# Side-chain swaps in a minibinder against a DUF4183 protein

The target is a DUF4183 domain-containing protein from Bacillaceae.

Target sequence: MNKERGDNMCEHEEPKKHPPLNGDLFKISIIPTVKRYFYIPKCNIHLENGSTIPSNLFINDEGKQTIKFTRFIPNGYINLYVNGVMQEGKLYVLHANYLTLYPIHSIILAGTPIIVESLGFNAKITL

Starting binder: MSDFDIEPEIDDDSFDDDDGDDDRRSATFTVHVPENGRRFTVRVDPTRRNPDDGQVIYEVTVYRPPNPLSEDELLQIIVRVVIEAFFKRN

This is the structural model for those sequences.
Amino acid sequence: MNKERGDNMCEHEEPKKHPPLNGDLFKISIIPTVKRYFYIPKCNIHLENGSTIPSNLFINDEGKQTIKFTRFIPNGYINLYVNGVMQEGKLYVLHANYLTLYPIHSIILAGTPIIVESLGFNAKITL
Amino acid sequence: MSDFDIEPEIDDDSFDDDDGDDDRRSATFTVHVPENGRRFTVRVDPTRRNPDDGQVIYEVTVYRPPNPLSEDELLQIIVRVVIEAFFKRN
């Protein structure tokens, strides 16, 4: 005696429109996470031969010394700002323990803020 | 990884009405998947801010997604739509 149709489902009046049956619709929640790291050099940074800046010279959004840069993989990306100006992605690479600036004919003057912004995106299908 | 194109479906004749609330406006896009030649419509709705960090949470409605896309492929496309629409505006 296994009757799937003998229960309260059949007696709850008209057939329940299967909730979320909106034709062929899917809903997805996208939840961004942003981590920021701030460094103000006390000396000029000469970029002729590139530069490597350890993560522990940066202060995070909580005002604490950065231990490691957070990188969100695979759904994320990094922005770098020098003096408030977004840098082209090919001019740098972020590692967990340091920021590498590739060689260019330029100098970052002492006192110039350097900001690393790491963005991650969590996606979740909602039923 | 497949590339895709995003075409905005915004029907506005004037954008001077944008003051500081445009980051809270819904947007509709057509996503074109070149490898399959398929198109589907996506609406992105900013909903609320995450109380932990203040970032806006987005609800994305996908209309009639093509069956060949796996769940992972669909999620990656939708993440990129949100990034292109609301985060990378160079």
């Amino acid at each position: 005696m296994n009757k799937e149709r003998g229960d309260n489902m059949c007696e709850h009046e008209e057939p329940k429109k299967h909730p979320p049956l909106n034709g062929d619709l899917f809903k997805i929640s996208i939840i961004p996470t942003v981590k920021r790291y701030f460094y103000i050099p006390k000396c000029n940074i000469h970029l002729e031969n590139g530069s490597t800046i350890p993560s522990n010279l940066f202060i995070n959004d909580e005002g604490k010394q950065t231990i490691k840069f957070t990188r969100f993989i695979p759904n994320g990306y990094i922005n770098l700002y020098v003096n408030g100006v977004m840098q082209e992605g090919k001019l740098y690479v972020l590692h967990a323990n340091y920021l590498t600036l590739y060689p260019i004919h330029s100098i970052i003057l002492a006192g110039t803020p350097i900001i690393v912004e790491s963005l991650g995106f969590n996606a979740k299908i909602t039923l | 990884m497949s590339d895709f194109d995003i075409e905005p479906e915004i029907d506005d004749d004037s954008f001077d009405d944008d003051d500081g609330d445009d980051d809270r406006r819904s947007a509709t896009f057509t996503v074109h998947v070149p490898e399959n030649g398929r198109r589907f419509t996506v609406r992105v709705d900013p909903t609320r801010r995450n109380p932990d960090d203040g970032q806006v949470i987005y609800e994305v409605t996908v209309y009639r997604p093509p069956n060949p896309l796996s769940e992972d492929e669909l999620l990656q496309i939708i993440v990129r739509v949100v990034i292109e629409a609301f985060f990378k505006r160079n």

All structures and binding effects here were computed rather than measured.

## Trial 1: D22E and V62A

With binder swaps D22E and V62A, the modelled complex seemed more tightly bound. Loop position 22 had no lasting target contact either way. Position 62, in the binder strand that paired with the target, kept its backbone hydrogen bond to target F26. Binder E59 gained a hydrogen bond to target S29, but neither swap could be credited alone. This design became the parent.

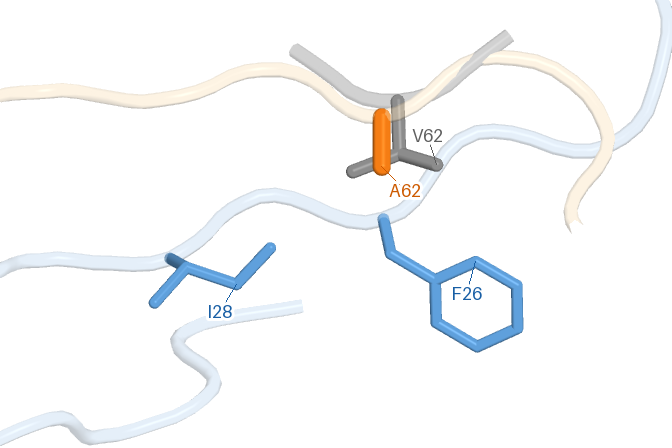
V62A near target F26 and I28, with the old binder overlaid on the new pose (old side chain gray, new one orange, target residues blue). The close-ups each come from a single predicted structure, whose polar contacts are dashed; the description keeps to bonds found in a majority of the models.

## Trial 2: L75I

No effect on affinity was expected from L75I. On the binder's helix, L75 had rested against target I28, A123 and I125, while isoleucine kept only A123. A similarly sized hydrophobic side chain apparently sufficed, and the parent stayed.

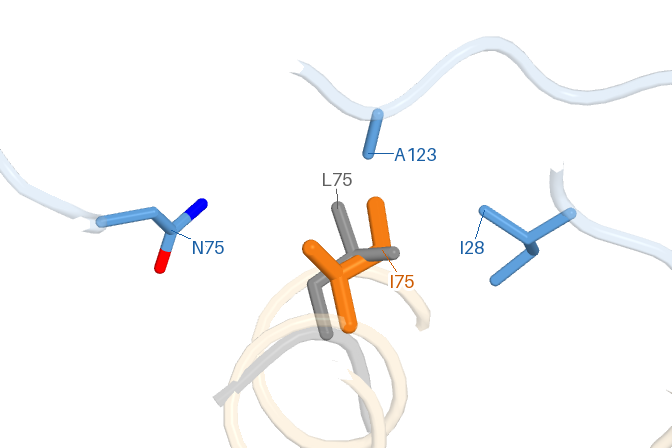
L75I near target I28, N75 and A123, with the old binder overlaid on the new pose.

## Trial 3: Y58S

For binding to the target, Y58S was predicted to be very harmful. Binder Y58, in the pairing strand, had made a backbone hydrogen bond to target I30 and laid its ring against target I30 and P32. The serine variant could not be placed reliably and was dropped. Serine has the same backbone groups, so the likely cause was losing the ring's hydrophobic cover.

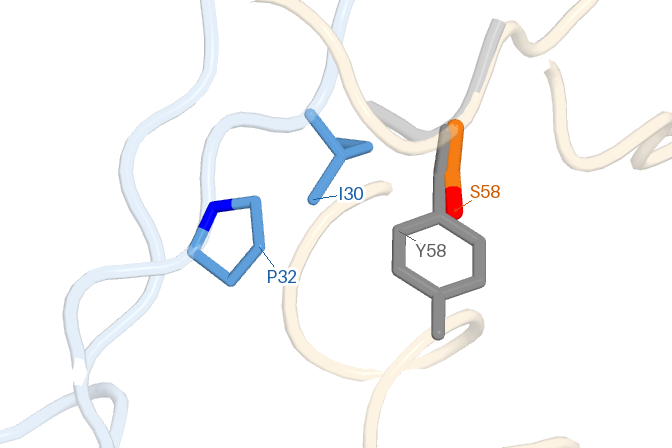
Y58S with target I30 and P32.

## Trial 4: L75F

With L75F, the modelled complex seemed much more loosely bound, so the parent stayed. Phenylalanine reached target I28, A123 and I125 just as leucine had, but binder E59, V60 and E71 lost contacts with target S29, I28 and I125, respectively. Since isoleucine had been tolerated, the ring was probably too bulky and displaced its neighbours.

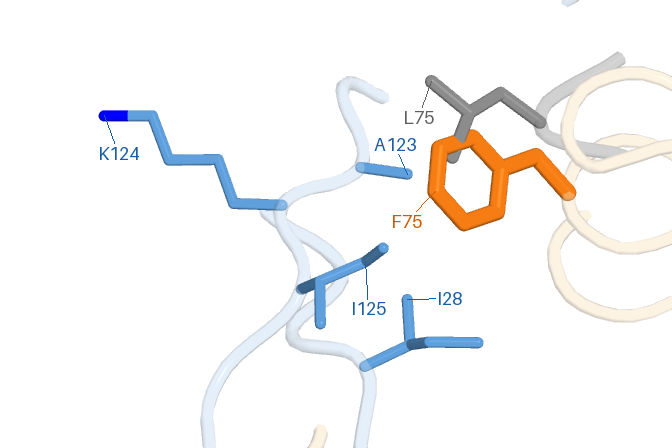
L75F with target I28, A123, K124 and I125.

## Trial 5: V56Y and E59A

Together, V56Y and E59A had no expected effect on affinity. Both lay in the pairing strand. Valine had only grazed target I30 and P32, and tyrosine only grazed P32. Alanine gave up the hydrogen bond to target S29, which suggested that bond mattered little. Neither swap was kept.

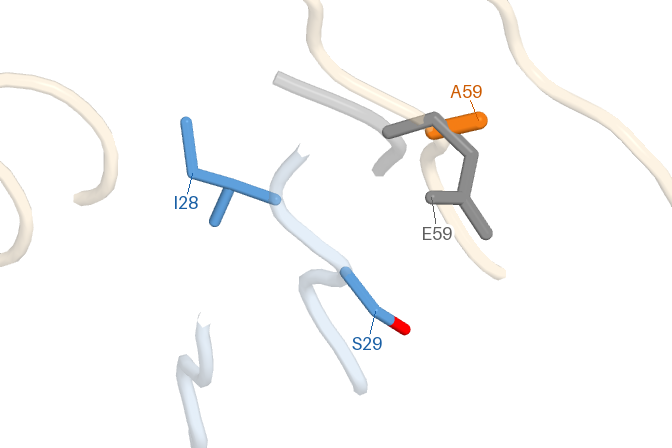
E59A with target I28 and S29.

## Trial 6: E71Q

For predicted binding, E71Q was inconsequential and was not kept. Both side chains at this helix position leaned on target I125. That hydrophobic partner offers no charge to pair with, so the side chain's length may have counted for more than its charge.

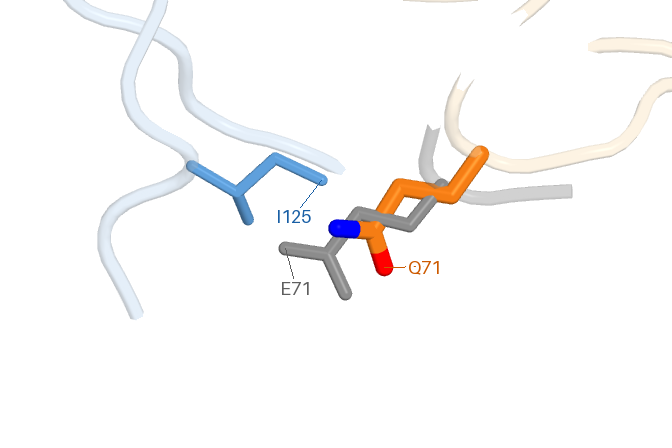
E71Q with target I125.

## Trial 7: N67W and Q76T

With N67W and Q76T, the modelled complex seemed more loosely bound, and the parent stayed. Loop position 67 made no stable target contact before or after, and helix position 76 only brushed target N75. Binder T61 and P65 lost touch with target K27 and F26, hinting at an indirect shift, but the swapped residues' own contacts did not explain the result.

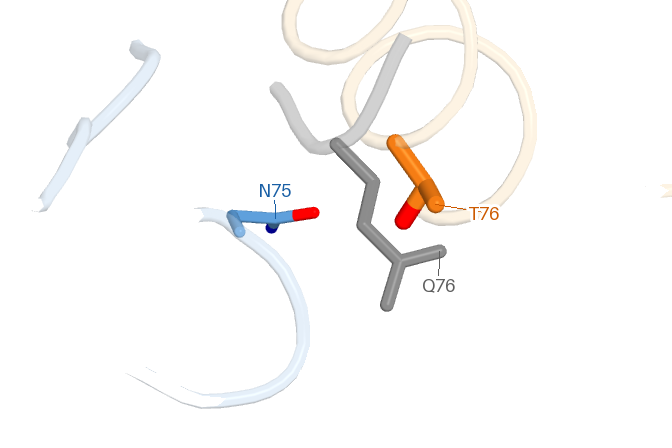
Q76T with target N75.

## Trial 8: N90L

N90L was expected to leave affinity unchanged. The binder's terminal asparagine had skimmed target M86, and leucine found no lasting partner. Binder P65 and L69 picked up contacts with target L21 without evident benefit, so the parent stayed.

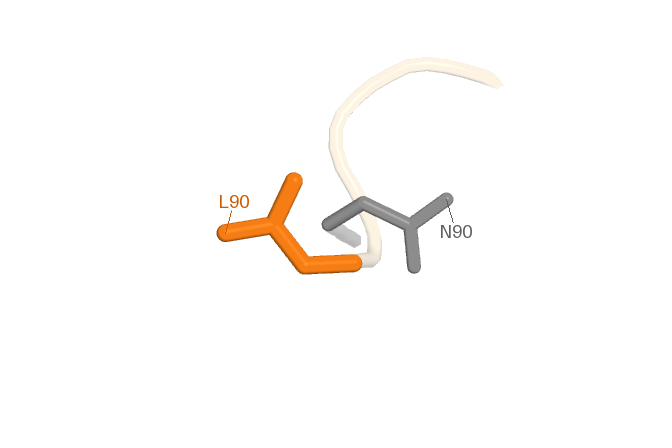
N90L, with the old binder overlaid on the new pose and no target residue close enough to draw.

## Trial 9: Y58M and V82F

For binding, Y58M with V82F was predicted to be very harmful. Strand residue Y58 and helix residue V82 had both touched target I30, and the variant had no trustworthy bound position. Flexible methionine may have been a poor substitute for the flat ring, or phenylalanine may have crowded the shared patch. Both were discarded.

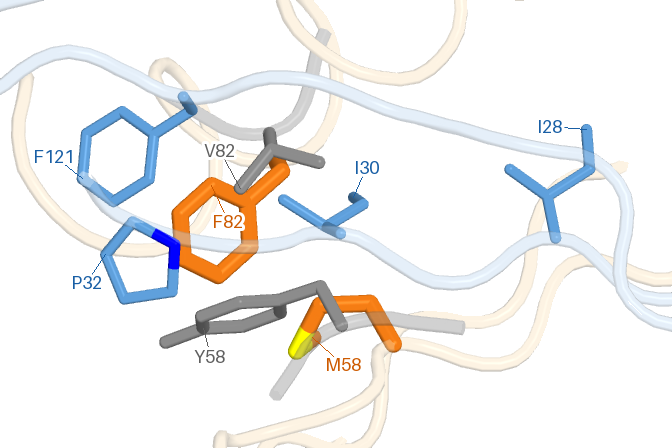
Y58M and V82F with target I28, I30, P32 and F121.

## Trial 10: R38G and E59A

With R38G and E59A, the modelled complex seemed just as tightly bound. Position 38, on another binder strand, had no persistent target contact either way. Alanine at 59 again gave up the hydrogen bond to target S29 at no apparent cost. The parent stayed.

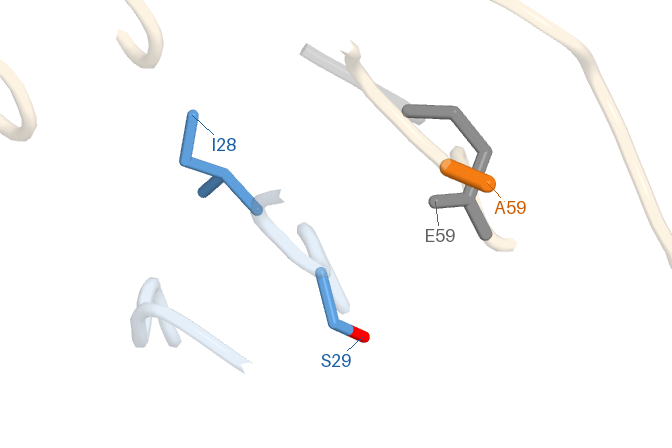
E59A with target I28 and S29.

## Trial 11: V56I

No effect on affinity was expected from V56I. Isoleucine, like valine, lay at the fringe of target I30 and P32, so its extra carbon probably buried little surface. It was not kept.

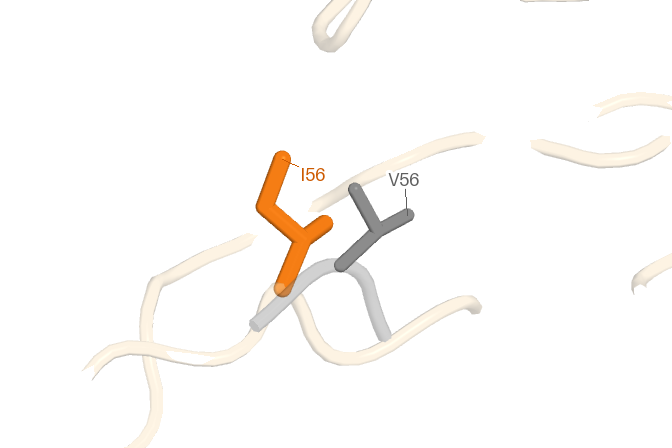
V56I, with no target residue close enough to draw.

## Trial 12: R38F and Y58G

For binding, R38F with Y58G was predicted to be very harmful, and both were dropped. No dependable bound arrangement emerged. Binder R38 had stayed clear of the target, whereas glycine removed the ring covering target I30 and P32 and tends to destabilize strands. Given the Y58S result, position 58 was the likelier cause.

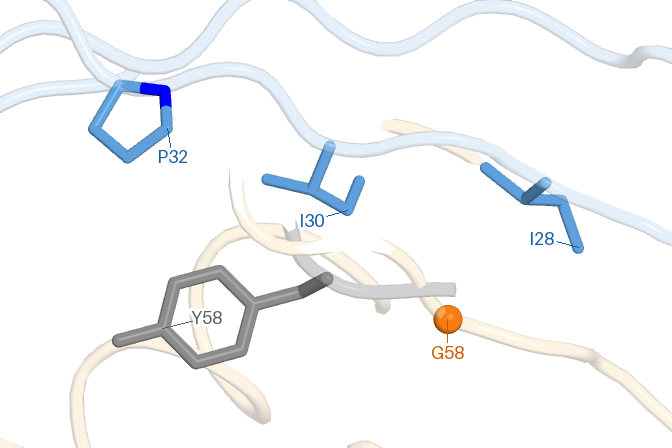
Y58G near target I28, I30 and P32, with the variant overlaid on the parent's pose.

## Trial 13: I78A

With I78A, the modelled complex seemed much more tightly bound. On the helix, isoleucine had pressed against target I28 and I30, while alanine touched only I28. Binder E59 traded its hydrogen bond to target S29 for a salt bridge with target K27, and binder P65 reached target L21.

Isoleucine had plausibly been too large, and trimming it let the helix and strand settle around the target. Alanine also suits helices better than branched isoleucine does. This design became the parent.

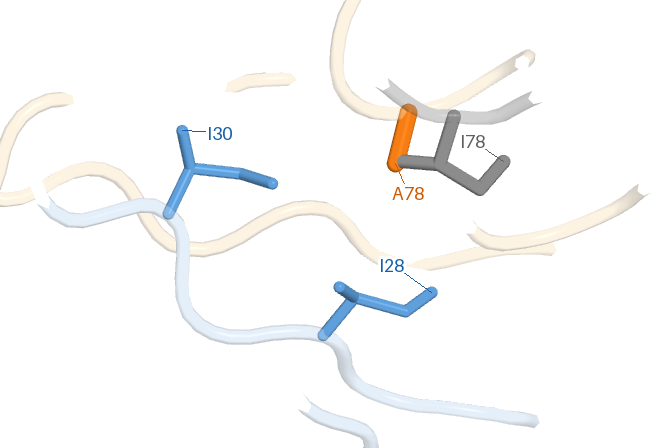
I78A with target I28 and I30.

## Trial 14: E71D and F87H

The predicted effect of E71D and F87H on affinity was strongly detrimental, so the parent stayed. Aspartate still touched target I125. In the loop after the helix, F87 had nestled among target P32, L119 and F121. Histidine kept F121 and hydrogen-bonded to target Y77, but left P32 and L119.

A polar ring probably suited this hydrophobic patch poorly. However, binder contacts with target H18 and L21 also disappeared, and the shorter aspartate may have contributed.

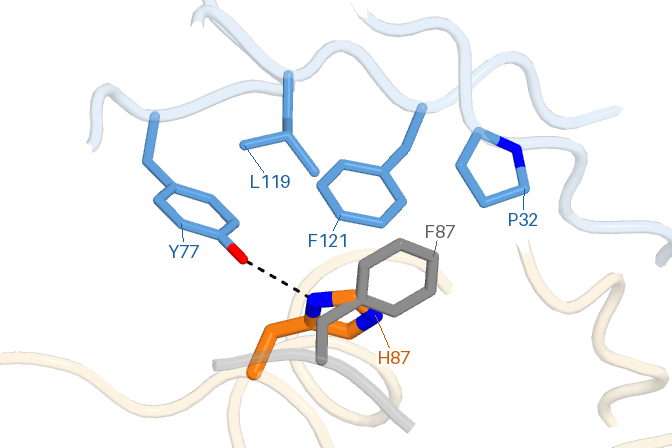
F87H with target P32, Y77, L119 and F121.

## Trial 15: A62V and V82L

For binding, A62V with V82L was predicted to be very harmful. Valine kept the backbone bond to target F26, and leucine added target F121 to its contact with target I30. Meanwhile, binder V60, P65 and D72 lost contacts with target I28, L21 and H18, respectively. The added bulk may have upset the fit, though the blame could not be divided. Neither swap was kept.

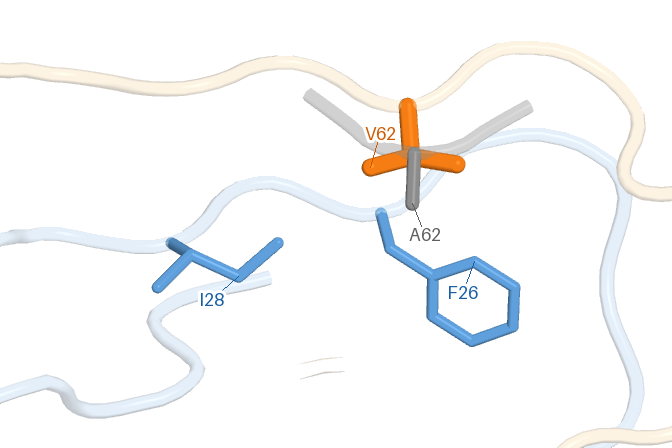
A62V with target F26 and I28.

## Trial 16: E59V

With E59V, the modelled complex seemed more loosely bound, and the parent stayed. Valine still touched target K27 but could not form a salt bridge, and binder D45 paired with that lysine instead. The neutral E59A trials had used a parent without the E59 bridge, so glutamate may have become useful only after I78A.

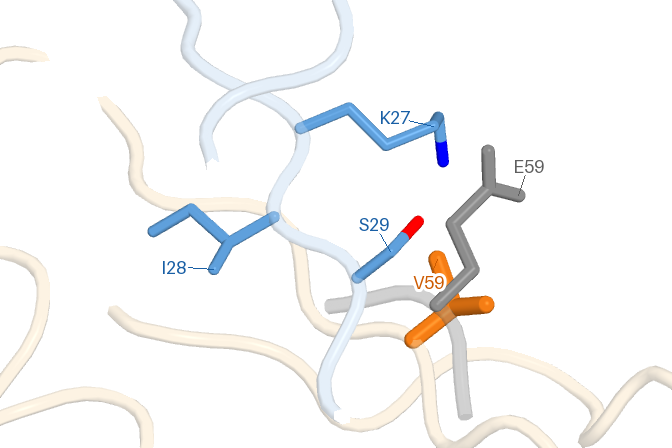
E59V with target K27, I28 and S29.

## Trial 17: R64Y and S70H

The predicted effect of R64Y and S70H on affinity was strongly detrimental. In the loop between strand and helix, R64 had held target D24 through a backbone hydrogen bond and a salt bridge, while S70 sat against target H18. The variant's placement was uncertain. Losing the positive charge was a plausible cause, as was crowding by histidine. Both swaps were dropped.

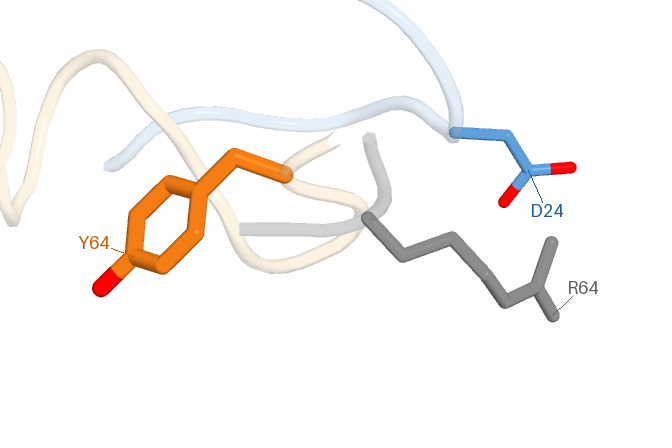
R64Y near target D24, with the variant overlaid on the parent's pose.

## Trial 18: A62V and P65L

For predicted binding, A62V with P65L was inconsequential. Valine added side-chain contact with target F26. Leucine kept proline's contacts with target L21 and F26, reached target N22 and made a backbone hydrogen bond to target G23. Binder V60, R64 and D72 lost some packing, perhaps cancelling those gains. Valine at 62 was thus tolerable in this pairing, but the parent stayed.

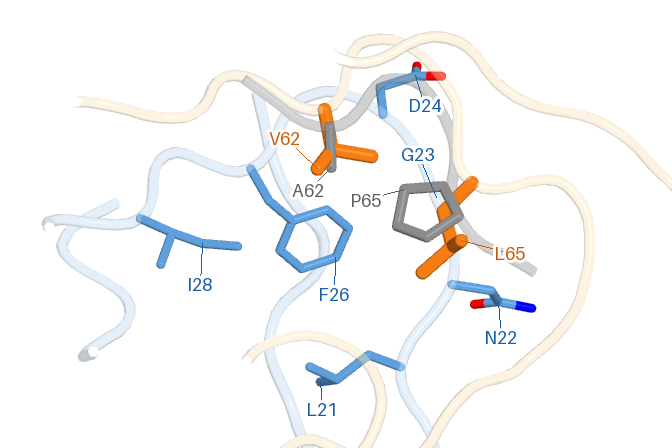
P65L and A62V with target L21, N22, G23, D24, F26 and I28.

## The final design

The best design carried D22E, V62A and I78A. It was predicted to bind far better than the starting binder, with a confidently modelled interface.

Final binder: MSDFDIEPEIDDDSFDDDDGDEDRRSATFTVHVPENGRRFTVRVDPTRRNPDDGQVIYEVTAYRPPNPLSEDELLQIAVRVVIEAFFKRN

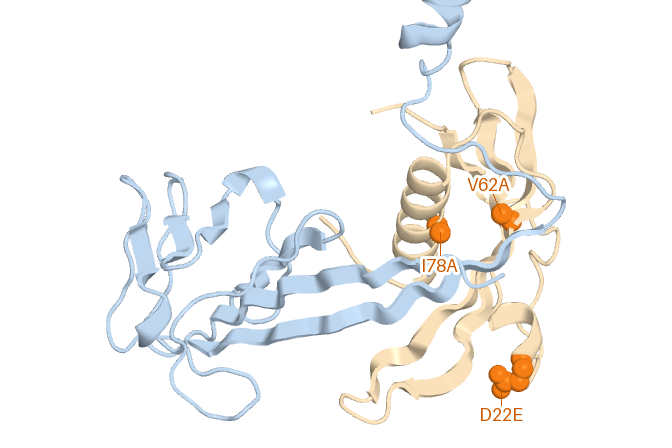
The final complex, with the target pale blue, the binder pale orange and the side chains that differ from the start as orange spheres.

## What this target wants

The predictions favored a binder strand whose backbone at 58, 60 and 62 paired with target I30, I28 and F26, with tyrosine at 58 covering target P32. Alongside it, they favored a hydrophobic helix face of modest bulk: alanine at 78 against target I28, and leucine or isoleucine at 75 near target A123.

On the edges, they favored glutamate at binder 59 opposite target K27 once A78 was present. Evidence from paired swaps also supported keeping binder R64 against target D24, V82 against target I30, and F87 among target P32, L119 and F121. Alanine at 62 was retained, though its own benefit was never isolated.

The predictions argued against removing the ring at 58, adding one at 75 or restoring isoleucine at 78 and, less certainly, against enlarging 82 or making 87 polar. Swaps at peripheral binder positions 56 and 90 brought no predicted gain.